# Mutating a minibinder against an ESAT-6-like protein

The surface our binder covers is mostly helical, a stretch of aromatic and aliphatic side chains interspersed with charged ones. It belongs to an ESAT-6-like protein from Solirubrobacterales, and we approach it with a three-helix minibinder of 71 residues.

Here is the target: MAHIKVTPEILGNGSTFFRNAAQFVDEAKQDAVRAVGNLDGMWDGTASDGFKSRFNQHVKEVEEARQFFEQISVDLKQAQQRYASAESTVRSIVSS

And here is the starting binder: DSPEEIAAAALRMFEELVRLIKKFFRRMKRAKKENDPEELIEIAIDFAKALKDGGFFKDFKEVLKKYKKKD

Every structure and outcome I describe is a computed prediction, untested by experiment. Each round mutates the binder and compares it with the baseline, the best design so far.

## Round 1: p.Met28Gln + p.Lys29Trp

We classify p.Met28Gln + p.Lys29Trp as affinity-reducing in the prediction. In the baseline, Met28 on the binder's first helix nestles among target Phe18, Phe68, Phe69 and Ile72, while Lys29 leans on Phe68. The mutant cannot be placed reliably. A polar amide probably suits that oily pocket poorly, though the bulky tryptophan could also be responsible.

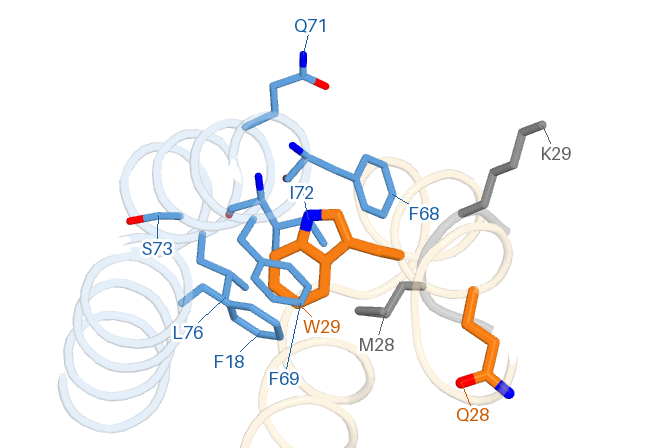
Here p.Met28Gln + p.Lys29Trp is overlaid on the earlier pose near target Phe18, Phe68, Phe69 and Ile72, with old side chains gray, new ones orange and target residues blue. Here and below, any dashes link polar atoms that lie close in one sampled model; the text counts only contacts that most of the models share.

## Round 2: p.Glu4Ala + p.Leu64Ala

Checked computationally, p.Glu4Ala + p.Leu64Ala looks like a wash. Binder position 4 only grazes target Trp43, before and after. Leu64, on the third helix, brushes target Asp31 and Ala35, and alanine gives that up. Such marginal contacts apparently matter little, and we keep the baseline.

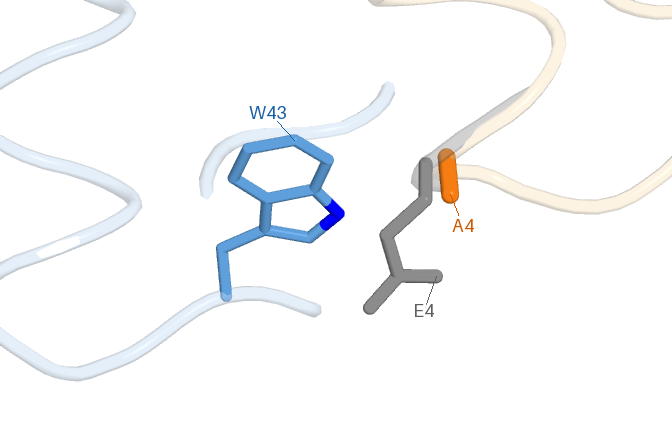
We see p.Glu4Ala beside target Trp43.

## Round 3: p.Phe14Ala + p.Glu15Ile

With p.Phe14Ala + p.Glu15Ile, predicted binding deteriorates versus the baseline. The binder's Phe14 fills a pocket lined by target Lys29, Ala32, Phe55, His58, Val59 and Val62, and Glu15 rests against His58. No dependable complex emerges for the mutant. Alanine would leave that pocket largely empty, a likely cause, although we cannot separate it from the isoleucine.

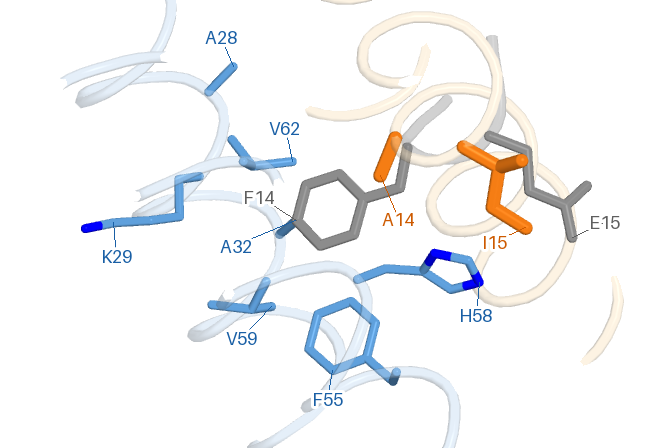
This is p.Phe14Ala + p.Glu15Ile among target Ala32, Phe55, His58 and Val62.

## Round 4: p.Phe14Met + p.Ile41Thr

The model classes p.Phe14Met + p.Ile41Thr as affinity-enhancing. Methionine reaches the same pocket residues as phenylalanine, and its flexible chain may fit them more comfortably. On the second helix, Thr41 keeps target Ile10 but lets go of Leu11 and Leu76. Other contacts shift too: binder Val18 gains target His58, and Ile45 gains target Phe17. Either mutation could be responsible, and both enter the baseline.

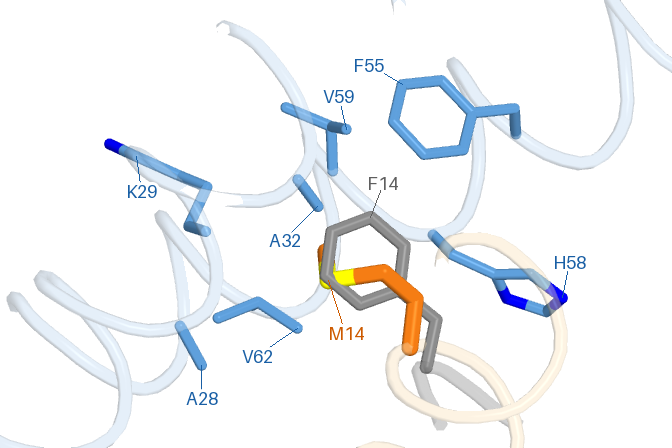
The view shows p.Phe14Met with target Lys29, Ala32, Phe55 and Val62.

## Round 5: p.Met14Phe + p.Val18Thr

On computation, p.Met14Phe + p.Val18Thr looks like a binder downgrade. The restored ring meets the same pocket residues. Binder Val18 lies against target His58 and Glu61, whereas the more polar threonine only skims them, and binder Leu11 loses target Phe55. Packing seems looser here, but we cannot say which mutation loosens it.

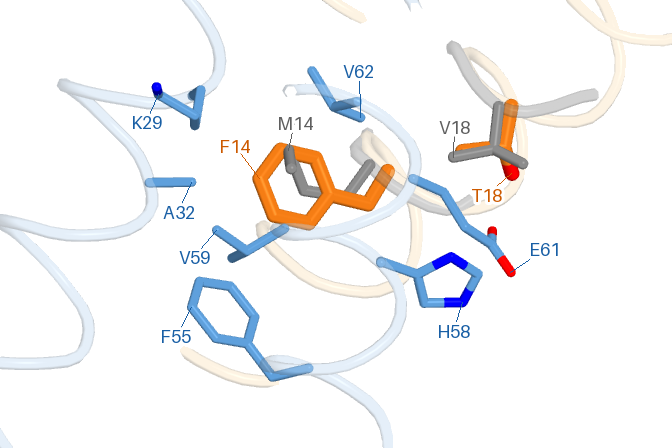
Here is p.Met14Phe + p.Val18Thr near target Phe55, His58, Glu61 and Val62.

## Round 6: p.Leu11Phe + p.Leu51Ala

With p.Leu11Phe + p.Leu51Ala, modelled binding improves over the baseline. Binder Leu11 touches target Phe51, Arg54 and Phe55; phenylalanine keeps these and adds His58. A broad ring plausibly suits such aromatic company. On the second helix, Ala51 retains target Phe24 but gives up Ala21, while binder Leu40 picks up target Phe18. The credit belongs to the pair, and we carry both forward.

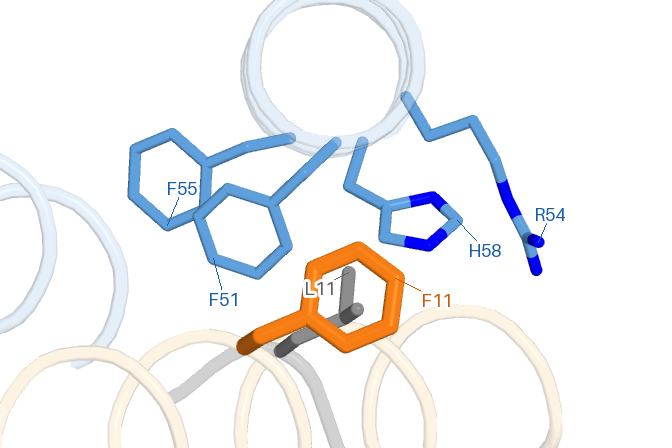
We see p.Leu11Phe with target Phe51, Arg54, Phe55 and His58.

## Round 7: p.Met14Phe + p.Tyr67Gln

The prediction classes p.Met14Phe + p.Tyr67Gln as strongly affinity-reducing. Binder Met14 occupies its pocket around target Val59 and Val62, while Tyr67, on the third helix, has no lasting target contact. The mutant finds no convincing placement. Perhaps a rigid ring at 14 now crowds the binder's new Phe11, though losing tyrosine could also disturb the binder's fold.

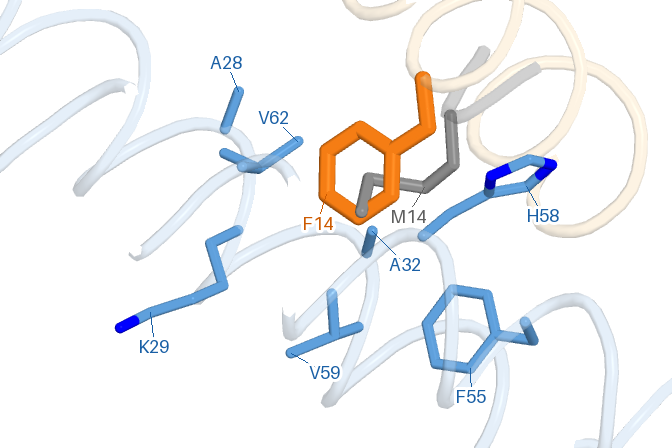
This is p.Met14Phe among target Ala32, Phe55, Val59 and Val62.

## Round 8: p.Leu17Ala + p.Ile21Leu

In the model, p.Leu17Ala + p.Ile21Leu looks like a major downgrade. Midway along the binder's first helix, Leu17 meets target Val25 and Val62, and Ile21 meets Val62 and Ala65. The mutant's position is uncertain. Removing bulk at one site while moving a branch at the next probably spoils a close hydrophobic fit.

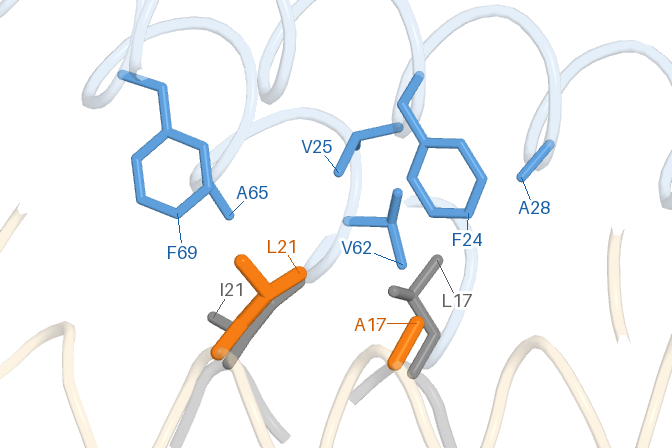
The view shows p.Leu17Ala + p.Ile21Leu near target Val25, Val62 and Ala65.

## Round 9: p.Lys22Arg + p.Lys61Leu

With p.Lys22Arg + p.Lys61Leu, expected binding deteriorates sharply versus the baseline. Binder Lys22 only just reaches target Glu61, and arginine makes a salt bridge there. On the third helix, however, Leu61 forfeits lysine's salt bridge to target Asp31. Binder Met13 also loses target Ala32, and Thr41 trades target Phe17 for Ile10. The new charge pair apparently fails to compensate.

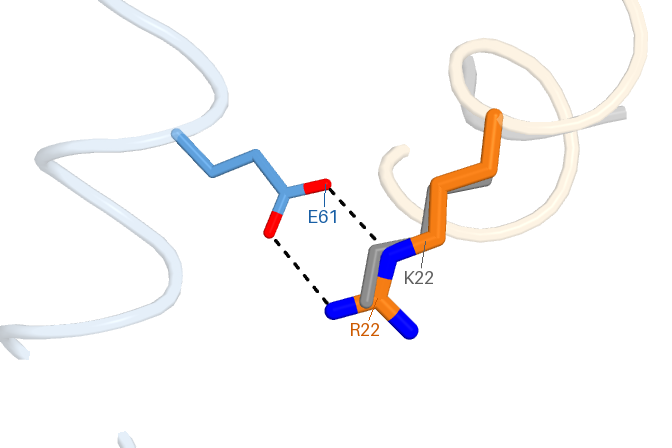
Here is p.Lys22Arg beside target Glu61.

## Round 10: p.Ile43Val + p.Lys61Arg

We classify p.Ile43Val + p.Lys61Arg as strongly affinity-reducing, as computed. Arginine preserves the salt bridge to target Asp31, and valine, on the second helix, loses only a glancing touch with target Phe18. The contacts do not explain so large a drop. Notice that conservative substitutions are not necessarily harmless.

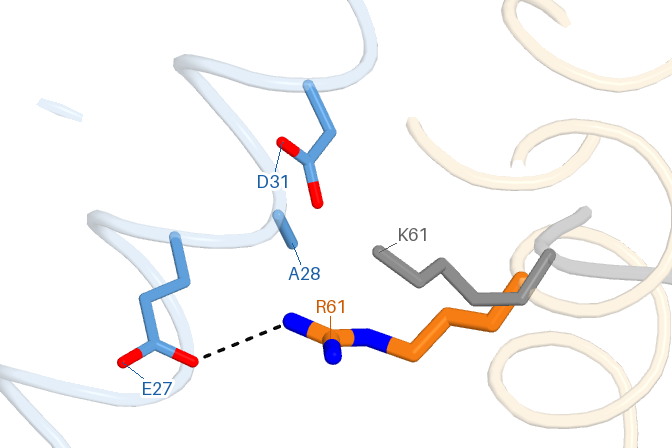
We see p.Lys61Arg near target Glu27, Ala28 and Asp31.

## Round 11: p.Lys32Asn + p.Thr41Gln

Checked in silico, p.Lys32Asn + p.Thr41Gln looks like a severe downgrade. Binder Lys32 lies along target Phe68 and Ile72 and pairs with Asp75. Binder Thr41 hydrogen-bonds to the backbone of target Ile10 and sits against Gly14 and Phe17. The mutant has no trustworthy docking arrangement. Asparagine lacks lysine's reach and charge, and glutamine may be too long so near the target's backbone.

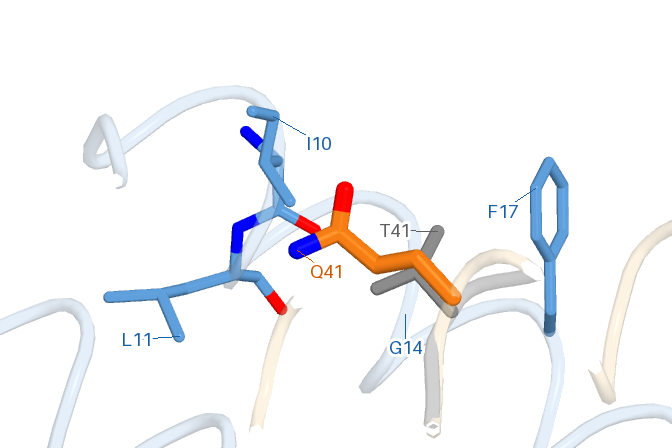
Here p.Thr41Gln is overlaid on the earlier pose by target Ile10, Gly14 and Phe17.

## Round 12: p.Asp1Gln + p.Glu38Val

With p.Asp1Gln + p.Glu38Val, predicted binding improves over the baseline. The binder's first residue stays clear of the target either way. Early in the second helix, Glu38 merely brushes target Lys5 and Ile10, whereas valine settles against Ile4 and Ile10. Binder Ala7 also regains target Phe51. A nonpolar side chain among isoleucines is the likelier explanation, though it is not tested alone. Both mutations join the baseline.

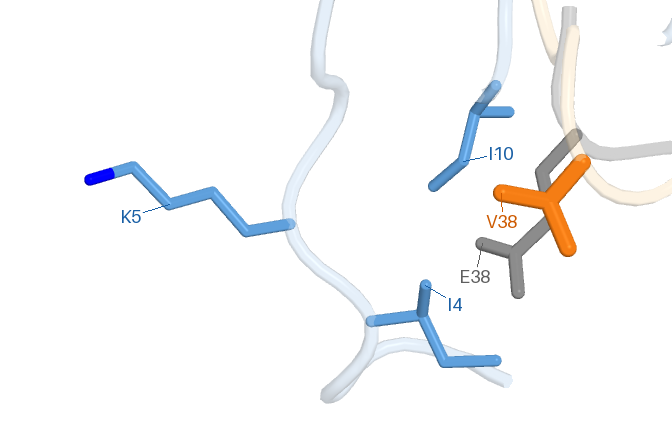
This is p.Glu38Val with target Ile4, Lys5 and Ile10.

## Round 13: p.Val18Thr + p.Ala48Asn

The model classes p.Val18Thr + p.Ala48Asn as affinity-reducing. Thr18 keeps valine's contacts with target His58 and Glu61 and adds a hydrogen bond to His58. On the second helix, Ala48 makes no consistent contact, while asparagine bonds to the backbone of target Phe17. Polar groups must shed water to form such bonds, which may cost more than they return.

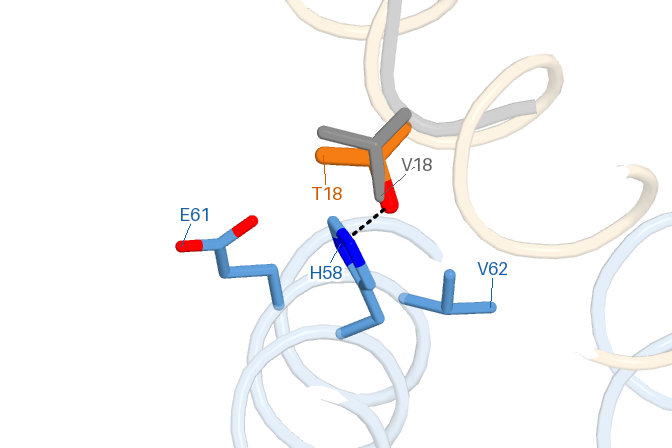
The view shows p.Val18Thr near target His58, Glu61 and Val62.

## Round 14: p.Met14Phe + p.Lys22Gln

On computation, p.Met14Phe + p.Lys22Gln looks like a large downgrade. In this baseline, binder Met14 fills its pocket and Lys22 forms a salt bridge with target Glu61. The mutant cannot be docked with any certainty. Glutamine removes the charge, but every return to Phe14 has now fared worse, with different partners, which suggests that the pocket prefers methionine.

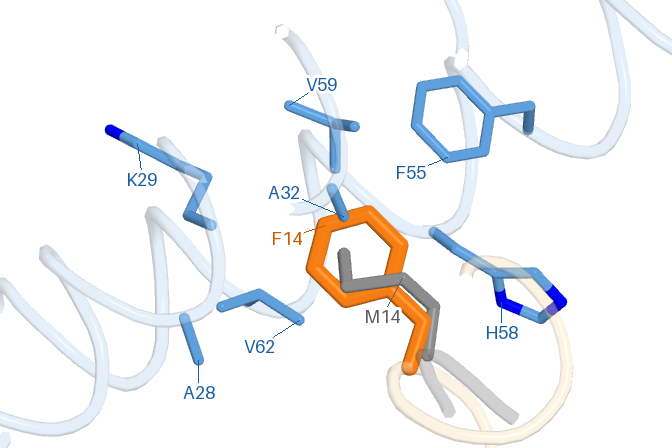
Here is p.Met14Phe among target Lys29, Ala32, His58 and Val62.

## Round 15: p.Pro3Gln + p.Leu17Glu

With p.Pro3Gln + p.Leu17Glu, modelled binding deteriorates steeply versus the baseline. Binder Pro3, at the start of the first helix, touches target Leu39 and Met42, while Leu17 sits against target Val25 and Val62. The mutant yields no reliable complex. Burying a carboxylate between valines is probably costly, and both variants lacking Leu17 fare badly, though each carries another mutation.

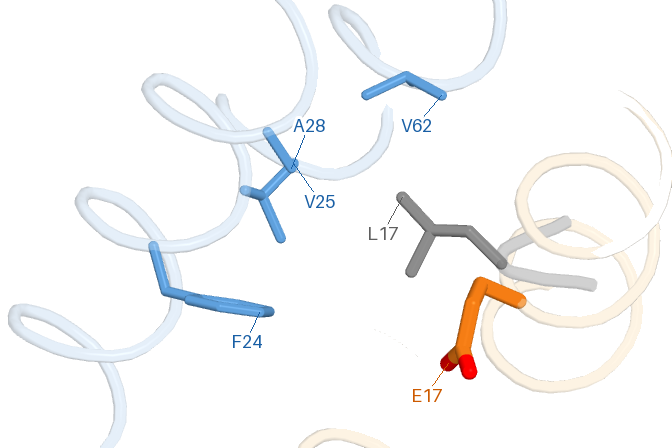
We see p.Leu17Glu near target Phe24, Val25, Ala28 and Val62.

## Round 16: p.Pro3Phe + p.Lys32Glu

The prediction classes p.Pro3Phe + p.Lys32Glu as affinity-reducing. Phenylalanine meets target Leu39 and Met42, just as proline does. Glu32 keeps target Phe68, loses Ile72, and puts a negative charge beside Asp75 where lysine makes a salt bridge. Repulsion is the natural suspect.

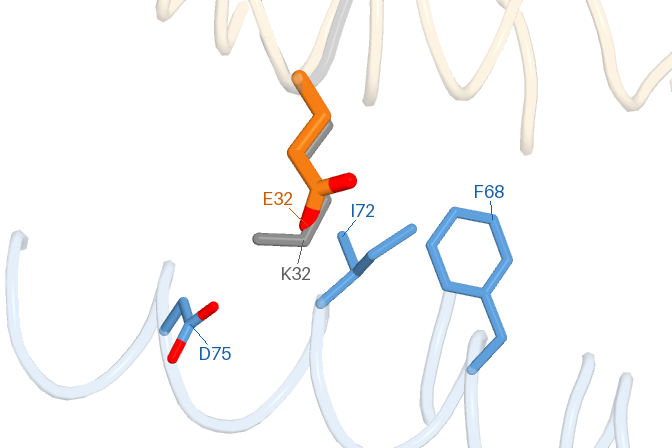
This is p.Lys32Glu with target Phe68, Ile72 and Asp75.

## Round 17: p.Val18Thr + p.Phe25Val

Checked computationally, p.Val18Thr + p.Phe25Val looks like a wash. Thr18 again adds a hydrogen bond to target His58 while keeping valine's contacts. Further along the first helix, Val25 still reaches target Phe68, as phenylalanine does. Unless their effects cancel, both are tolerated, so the earlier setbacks with Thr18 may owe more to its partners. The baseline stays.

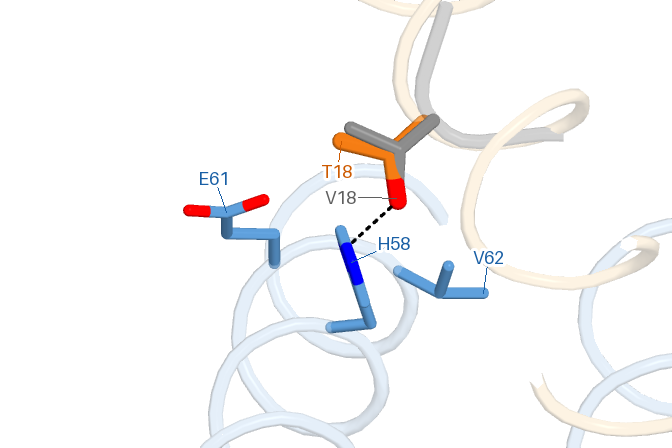
The view shows p.Val18Thr beside target His58, Glu61 and Val62.

## The resulting design

Our best design comes from round 12 and carries p.Asp1Gln + p.Leu11Phe + p.Phe14Met + p.Glu38Val + p.Ile41Thr + p.Leu51Ala. It is predicted to bind far better than the start, with a confidently modelled interface.

Its sequence is: QSPEEIAAAAFRMMEELVRLIKKFFRRMKRAKKENDPVELTEIAIDFAKAAKDGGFFKDFKEVLKKYKKKD

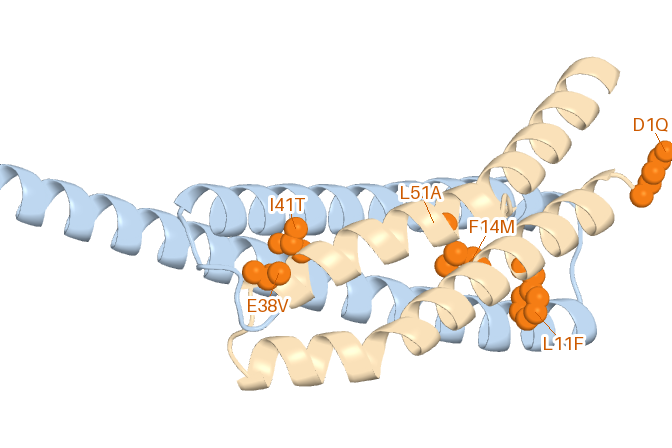
The whole final complex shows the target in pale blue, the binder in pale orange, and side chains that differ from the start as orange spheres.

## What this target wants

Remembering that mutations always come in pairs here, the predictions favor a well-fitted hydrophobic stripe along the binder's first helix. That means an aromatic ring at 11 against target Phe51 and Phe55, flexible methionine at 14, Leu17 and Ile21 around target Val62, and Met28 among the target's phenylalanines. Binder positions 18 and 25 seem more forgiving.

On the second helix, they favor a nonpolar residue at 38 for target Ile4 and Ile10, and compact threonine at 41 near the target's backbone. They also favor keeping the binder's lysines at 22, 32 and 61, facing target Glu61, Asp75 and Asp31 respectively.

The predictions argue against shrinking the side chains at 14 and 17 to alanine, restoring the ring at 14, putting polar groups at 17 or 28, and setting an acid opposite target Asp75. An added hydrogen bond or salt bridge does not by itself promise better predicted binding.